# Antibody Fv substitutions against a Paenibacillus XRE family transcriptional regulator

Target, the XRE family regulator (possibly one domain of it): MYFSRGRSLLKVRLKERGIKQAELARRTGISRQMISQYANNKSSMSVEVMKTISYVLGCHMEDLYQWERHNKE

Starting Fv, numbered sequentially along each chain: VH: QVQLQQSGPELVRPGVSVKISCKGSGHNFEFSTLHWVRQSHVKSLEWIGVINLLIGETNYNQRFKGKATMTVDKSSSTAYLELARLTSEDSAIYYCSRSHENIDTYENYWGQGTTLTVSS VL: DIMLTQSPLSLPVSLGDQASISCRSSQGFLDSDDDNFLEWYLQKPGQSPKLLIYKTSERFSGVPDRFSGSGSGTDFILKISRVEAEDLGVYYCFQTLEMPYTFGGGTKLEIK

Computed backbone of the complex, before any changes:
């Protein structure tokens, strides 16, 4: 059994807080292009990026992805 | 209250490098983003770049790529700006500025500035 | 790069006057939801810049209510309803919509 990252939930977390990607970029020092890539699942967030973003948004790191459980595969 | 303490003024000759420090105090300094900005008489305020102090990720203004290098020492809560191959055009006051820690607060702190003079 | 053009470059006033400082961007913050990325700073002689306004119109903690910011799209204004001696200095606008982040060229508020 293991878990993998599914759909990025970054857009959902941003919408819940009323925050635009550009504001997240400004608060994190991560470029707007990279924030967009994370939001659209074009790039994977590292653990440190997940910690940084979840800290700014006031959520847990695991809330940034829809995790998928895999059994016996 | 968080304070940013910068290293003292530098008087250097052209062609050398210099490393300016910005020491933070207060809770959760390493969870901040730190901007470097310079101010010259000719060009006024110029944004050099930003470093995320937790992950070490940097984003530079293209005009300063190859000139500036931003780093952080987490253990001492000190960020650094290294400037290479100095010319008189690099003579300016260099500031570090700390932005927000989280969504609930809007914080903005500036160091006192570090004057760099590159003599002709 | 987004260029910010401030006007006027110098604004001579008498104490008690109303002052208006303009900042115009070379690219629109065209989505109304993107208007929240302009900041205003005051730099007094010998000091670091100090934040006055963020998100176009929000006063930073401790900033008097005689300061107000407004604007959208490409046109942004800082107003000071009654200029006091402590308000003298150079005002800068600053955008954080797109890297590289950029400052306006500054507006010096000075006594006539």
């Amino acid at each position: 059994m293991y878990f993998s990252r599914g759909r990025s939930l970054l857009k959902v977390r941003l919408k819940e807080r009323g925050i635009k990607q550009a504001e997240l970029a400004r608060r994190t020092g991560i470029s707007r292009q990279m924030i967009s890539q994370y939001a659209n699942n074009k790039s994977s967030m590292s653990v440190e990026v997940m910690k940084t973003i979840s800290y700014v948004l006031g959520c847990h790191m695991e809330d940034l992805y829809q995790w998928e459980r895999h059994n016996k595969e | 209250q968080v304070q940013l303490q910068q290293s003292g003024p530098e008087l250097v000759r052209p062609g050398v490098s210099v490393k300016i420090s910005c020491k933070g105090s207060g809770h959760n300094f390493e969870f901040s983003t730190l901007h470097w900005v310079r101010q010259s008489h000719v060009k006024s305020l110029e944004w050099i770049g930003v470093i995320n102090l937790l992950i070490g990720e940097t984003n530079y203004n293209q005009r300063f790529k190859g000139k500036a290098t931003m780093t952080v020492d987490k253990s001492s809560s000190t960020a650094y700006l290294e400037l290479a191959r100095l010319t008189s055009e690099d003579s300016a006051i260099y500031y570090c500025s700390r932005s927000h820690e989280n969504i609930d607060t809007y914080e903005n702190y500036w160091g006192q500035g570090t004057t760099l003079t590159v003599s002709s | 790069d987004i260029m910010l053009t401030q006007s006027p470059l110098s604004l001579p006033v008498s104490l008690g006057d109303q002052a208006s400082i303009s900042c115009r961007s070379s690219q629109g913050f065209l989505d109304s939801d993107d208007d929240n990325f302009l900041e205003w700073y005051l730099q007094k002689p010998g000091q670091s810049p100090k934040l006055l306004i963020y998100k176009t119109s929000e006063r930073f903690s401790g900033v008097p209510d005689r300061f107000s910011g407004s604007g959208s799209g490409t046109d942004f204004i800082l107003k000071i309803s009654r200029v006091e001696a402590e308000d003298l200095g150079v005002y800068y606008c600053f955008q954080t919509l797109e890297m590289p982040y950029t400052f306006g060229g500054g507006t010096k508020l000075e006594i006539k």

All structures and binding effects here come from computational prediction, not from measurement.

## H:N102→A

What H:N102→A produces is unaltered predicted binding, so the starting design stays the incumbent (the best so far). This CDR-H3 asparagine only grazes R27 and Y55, and alanine makes no lasting contact, so the amide seems to contribute little. H: and L: mark the binder's heavy and light chains; unprefixed residues are the target's.

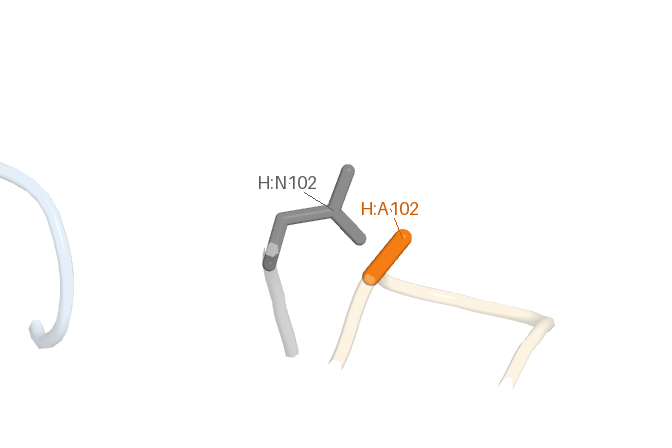
H:N102→A with the old binder overlaid on the new pose, old side chain gray and new orange; target residues would be blue, but none is close enough. Only one of the repeated predictions is pictured each time, with dashes for its possible hydrogen bonds; the description keeps to bonds found in a majority of the models.

## H:F31→L

Versus the incumbent, H:F31→L is predicted to bind equally well and is not kept. Both side chains rest against Y55 from CDR-H1, suggesting that a nonpolar contact here need not be aromatic.

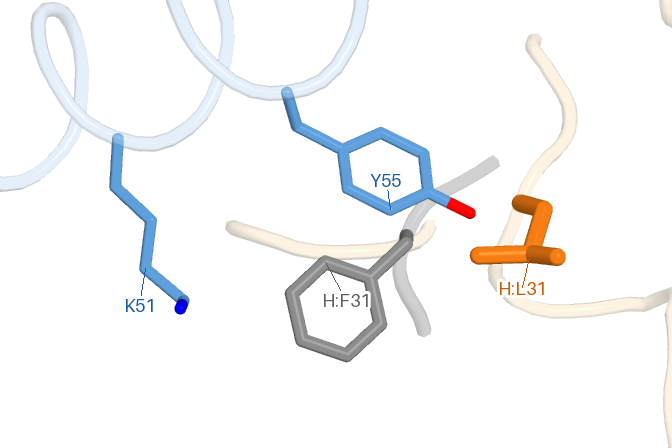
H:F31→L with target K51 and Y55.

## L:L97→D

L:L97→D yields a looser binder in the model and is dropped. The CDR-L3 leucine lightly touches A22 and R32, whereas the variant cannot be placed reliably. An acid near arginine sounds attractive, but it may cost more to shield from water than it earns.

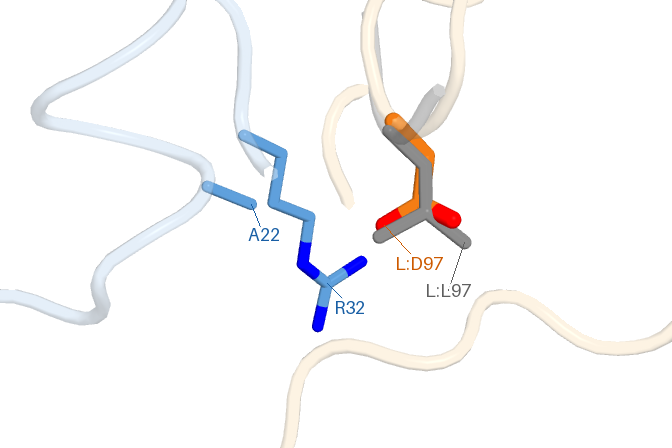
L:L97→D overlaid on the earlier pose, with target A22 and R32.

## H:T33→I and L:T96→S

This pair leaves predicted binding about the same, and the incumbent stands. In CDR-H1, isoleucine extends the threonine's contact with T28 to R27 and G29. In CDR-L3, serine stays against R26 and adds a hydrogen bond to it, while L:M99 loses G29. The new contacts bring no net benefit.

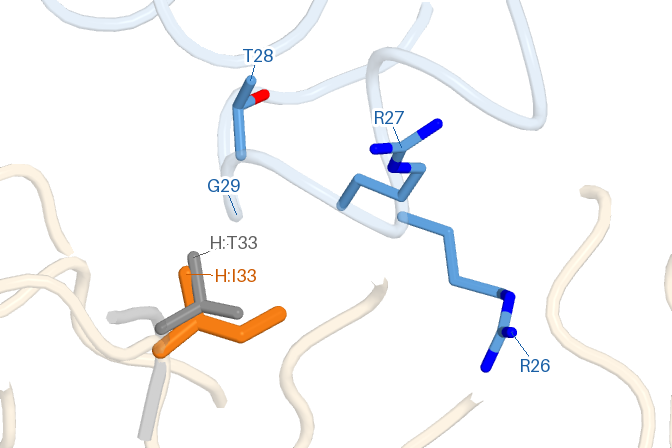
H:T33→I with target R26, R27, T28 and G29.

## H:I103→E

Against the incumbent, H:I103→E is expected to bind just as well and is not adopted. Neither side chain holds a contact from this CDR-H3 position in the current pose, which probably explains why such a drastic chemical change is tolerated.

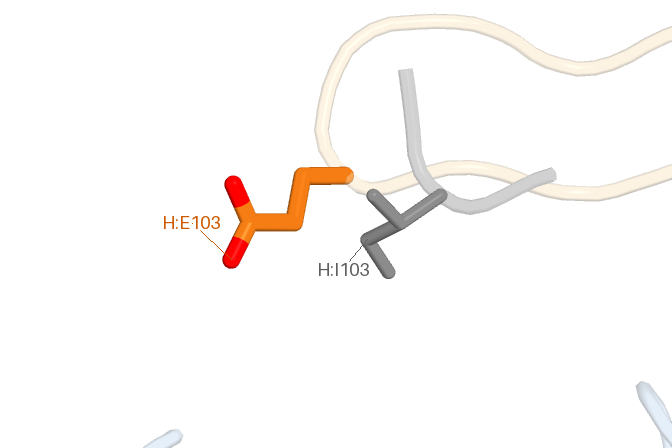
H:I103→E with the old binder overlaid on the new pose and no target residue close enough to draw.

## H:L54→I, H:N59→G, L:D34→G and L:Y101→H

Together these give a weaker predicted binder, which is discarded. In the incumbent, H:N59 in CDR-H2 hydrogen-bonds to the G29 backbone. The others make marginal contacts: H:L54 with K51 and T52, L:D34 with R32, and L:Y101 with A25 and R26.

The variant has no trustworthy pose. Glycine cannot replace the asparagine's side-chain bond and may also loosen the loops, but no single substitution can be blamed.

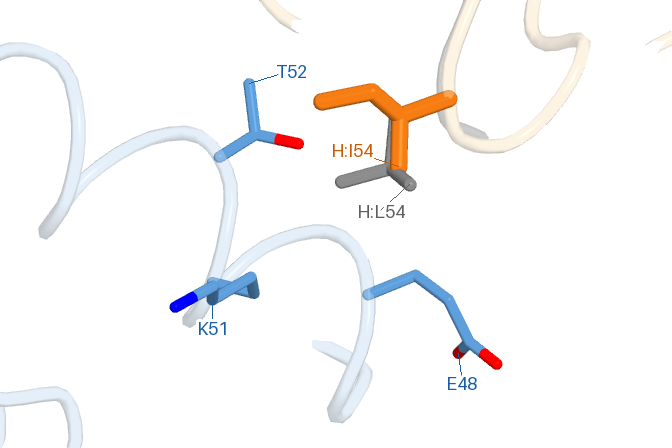
H:L54→I overlaid on the earlier pose, with target E48, K51 and T52.

## H:N28→R

What H:N28→R produces is essentially unchanged computed affinity, so it is left out. Both residues just brush Y55 from CDR-H1, and the added charge finds no partner.

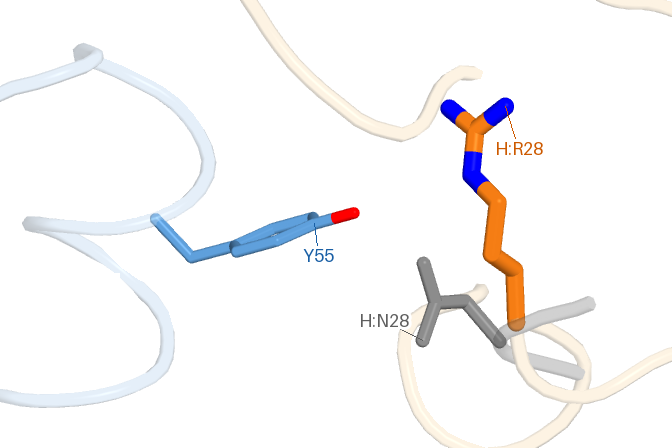
H:N28→R with target Y55.

## H:N59→D and L:Y101→L

Versus the incumbent, this pair is predicted to bind worse and is rejected. Again the model cannot settle on a pose. Aspartate has asparagine's shape but lacks its donor group, which could break the bond to the G29 backbone. Leucine also removes the CDR-L3 ring that skims A25 and R26, so either change could be responsible.

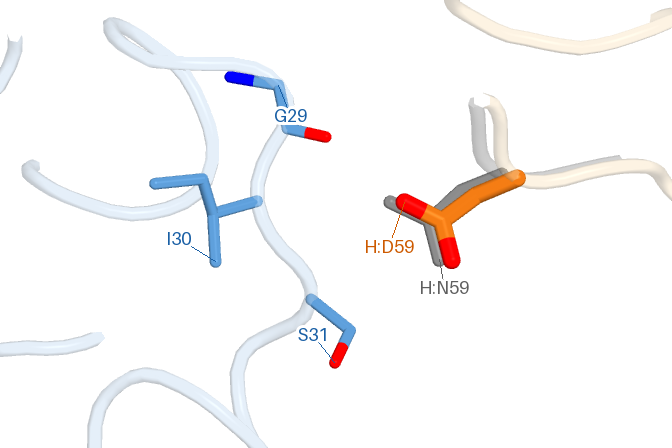
H:N59→D overlaid on the earlier pose, with target G29, I30 and S31.

## H:E101→I and L:E98→D

These substitutions yield a far tighter predicted binder, which becomes the incumbent. The CDR-H3 glutamate has no stable contact, while isoleucine nestles against R27, Y55 and V56. In CDR-L3, the shorter acid keeps the salt bridge to R32. Elsewhere, H:H35 gains a hydrogen bond to R26, H:N52 gains one to T52, and H:L54 settles against T52.

Replacing an unpaired charge with a hydrophobe beside Y55 and V56 is the likeliest explanation, although neither substitution is tested alone.

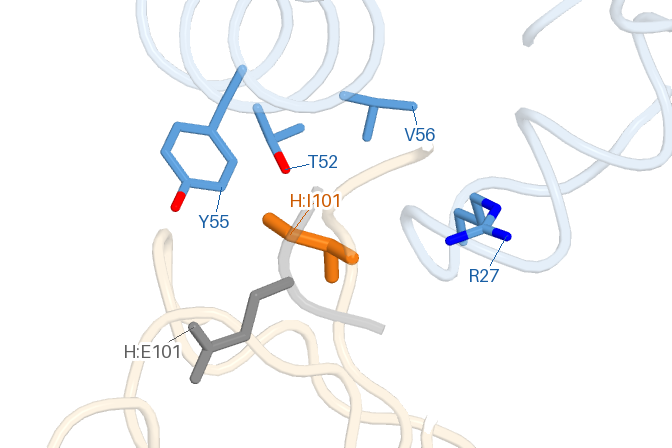
H:E101→I with target R27, T52, Y55 and V56.

## H:I101→M

H:I101→M improves predicted binding further and is carried forward. Methionine keeps Y55 and V56 but gives up R27. H:I103 also loses V56, and L:L97 loses a backbone hydrogen bond to R32. A flexible, unbranched chain may fit this nonpolar patch more comfortably, but the contacts themselves do not explain the gain.

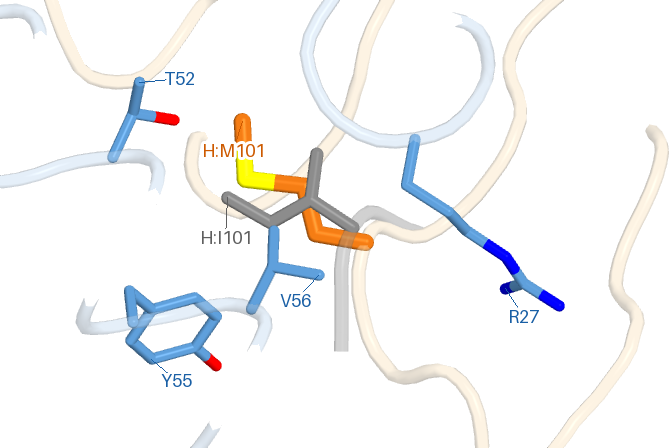
H:I101→M with target R27, T52, Y55 and V56.

## H:L34→M, H:E57→L, H:I103→P and L:F37→Q

Compared with the incumbent, this variant is predicted to bind better, and all four substitutions are kept. H:57 in CDR-H2 goes from a glutamate skimming S46 and V49 to a leucine lying against I30. H:I103, which by now meets R17, I19 and R27, becomes a proline against I19, R27 and V56. H:34 holds no contact with either side chain.

In CDR-L1, glutamine covers A22 and E23 as phenylalanine does. L:D34 now sits against A22 and hydrogen-bonds to its backbone, and L:K55 moves against E23. The leucine's nonpolar contact is a plausible contributor, but credit belongs to the set.

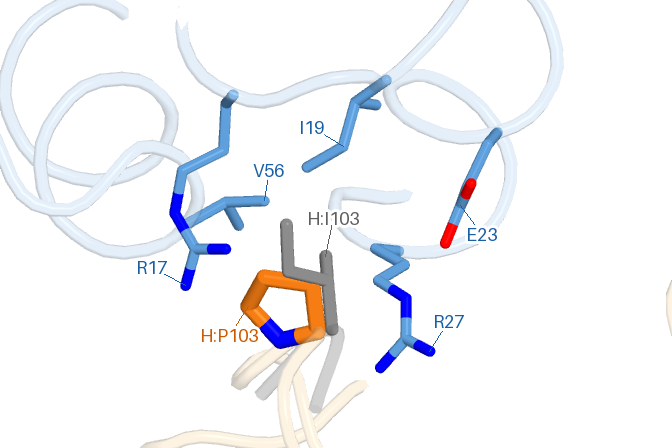
H:I103→P with target R17, I19, E23, R27 and V56.

## H:I55→L and H:N59→R

This CDR-H2 pair yields a looser predicted binder and is dropped. At H:55, leucine keeps E48 but trades T52 for K51. Arginine loses the asparagine's bond to G29 and only grazes G29, S31 and M34. H:N52 and H:L54 also let go of T52, and H:L57 of I30, so the loop's fit seems broadly disturbed.

Glycine, aspartate and arginine at H:59 all appear in weaker predicted binders. That points to the asparagine mattering, though it is never changed alone.

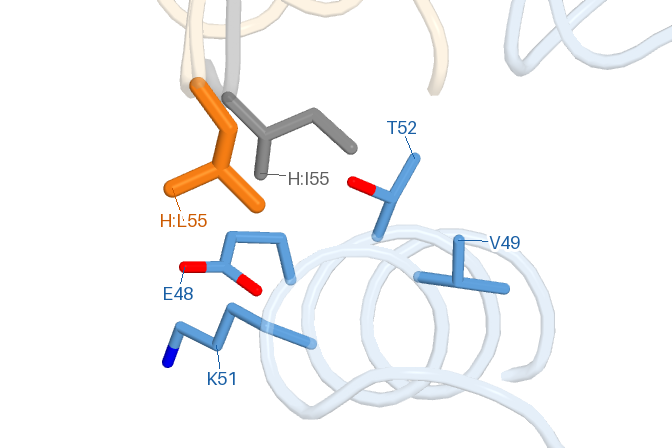
H:I55→L with target E48, V49, K51 and T52.

## H:V50→T, H:L57→S, H:T105→Y and L:D98→S

What these four produce is weaker predicted binding, so the incumbent stays. Threonine at H:50 preserves the G29 contact, but serine at H:57 loses I30. Tyrosine at H:105 merely brushes R27, where the threonine's backbone makes a hydrogen bond. Serine at L:98 loses what is by now only a faint contact with R32.

H:T33 trades its T28 contact for a hydrogen bond to the R27 backbone, and H:H35 comes to rest against R26. L:D35 ends up near E23, a like charge. That repulsion and the lost I30 contact are plausible costs, but cannot be separated.

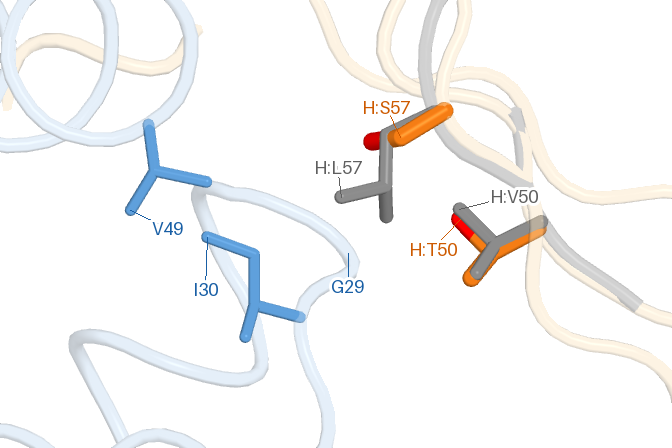
H:V50→T and H:L57→S with target G29, I30 and V49.

## L:F94→I

Versus the incumbent, L:F94→I is modelled as binding equally well and is not kept. The CDR-L3 ring hardly reaches R26, and isoleucine makes no lasting contact. L:Y101 moves against R26, perhaps compensating, while L:D34 loses its hold on A22.

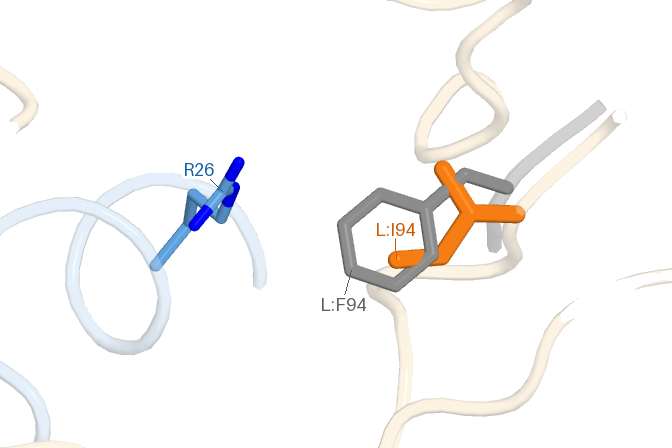
L:F94→I with target R26.

## H:P103→I

Restoring isoleucine with H:P103→I yields an equivalent predicted binder, so proline stays. Isoleucine keeps I19, R27 and V56 and adds R17, while H:H100 loses its backbone bond to R27 and L:D34 loses A22. The tie suggests that proline itself is not the main source of the earlier gain.

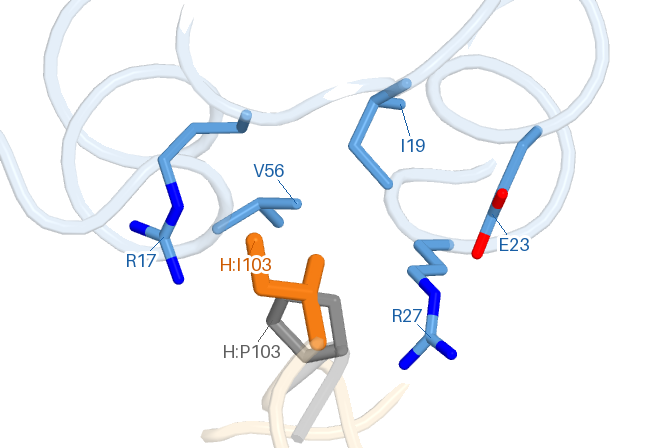
H:P103→I with target R17, I19, E23, R27 and V56.

## H:T105→E

H:T105→E makes no appreciable difference to predicted binding and is not adopted. The backbone hydrogen bond from this CDR-H3 position to R27 fades to a glancing contact, and the acid forms no salt bridge. H:M101 gains a backbone bond to R27, which may offset the loss.

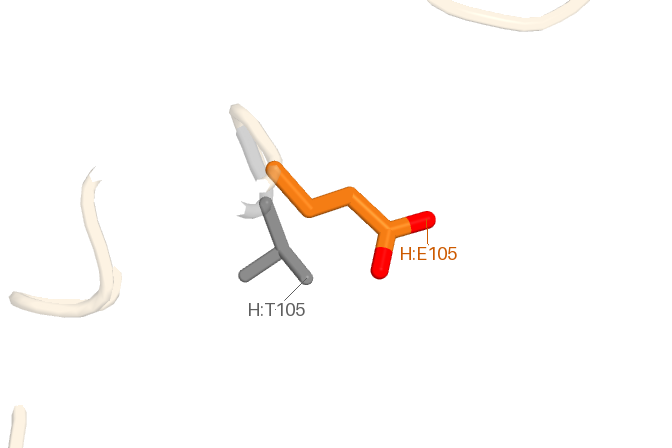
H:T105→E, with no target residue close enough to draw.

## The best design and what the predictions favor

The best design carries H:L34→M, H:E57→L, H:E101→M, H:I103→P, L:F37→Q and L:E98→D. It is predicted to bind far better than the start, with a confidently modelled interface.

Final Fv: VH: QVQLQQSGPELVRPGVSVKISCKGSGHNFEFSTMHWVRQSHVKSLEWIGVINLLIGLTNYNQRFKGKATMTVDKSSSTAYLELARLTSEDSAIYYCSRSHMNPDTYENYWGQGTTLTVSS VL: DIMLTQSPLSLPVSLGDQASISCRSSQGFLDSDDDNQLEWYLQKPGQSPKLLIYKTSERFSGVPDRFSGSGSGTDFILKISRVEAEDLGVYYCFQTLDMPYTFGGGTKLEIK

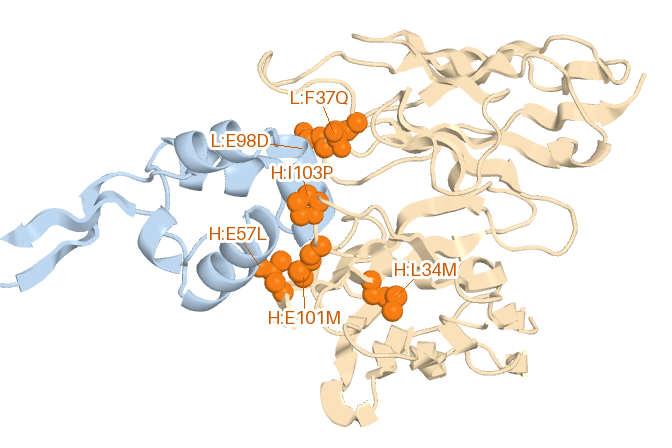
The final complex, target pale blue and binder pale orange, with side chains that differ from the start as orange spheres.

The predictions favor nonpolar side chains against the target's hydrophobic patches. At Y55 and V56, H:101 does best as methionine, ahead of isoleucine. H:31 can meet Y55 with phenylalanine or leucine, H:103 can cover I19 and V56 with proline or isoleucine, and leucine at H:57 suits I30.

Around T28, G29 and T52, they favor neutral amides. H:N52 bonds to the T28 backbone and to T52, H:N59 bonds to the G29 backbone, and H:L54 and H:I55 sit against T52. R27 is held by the CDR-H3 backbone at H:100, H:102 and H:105, with H:Y106 alongside.

The final model also pairs opposite charges, though their individual worth is untested: H:D104 with R17, L:E39 with R26, L:D34 with R32 and L:K55 with E23. H:H35 adds a hydrogen bond to R26.

The predictions argue against aspartate at L:97 and, less directly, against replacing H:N59, leaving an acid at H:101, putting a small polar residue at H:57, or letting an acid approach E23. Adding charge where it finds no partner, as at H:28 and H:105, brings no predicted benefit.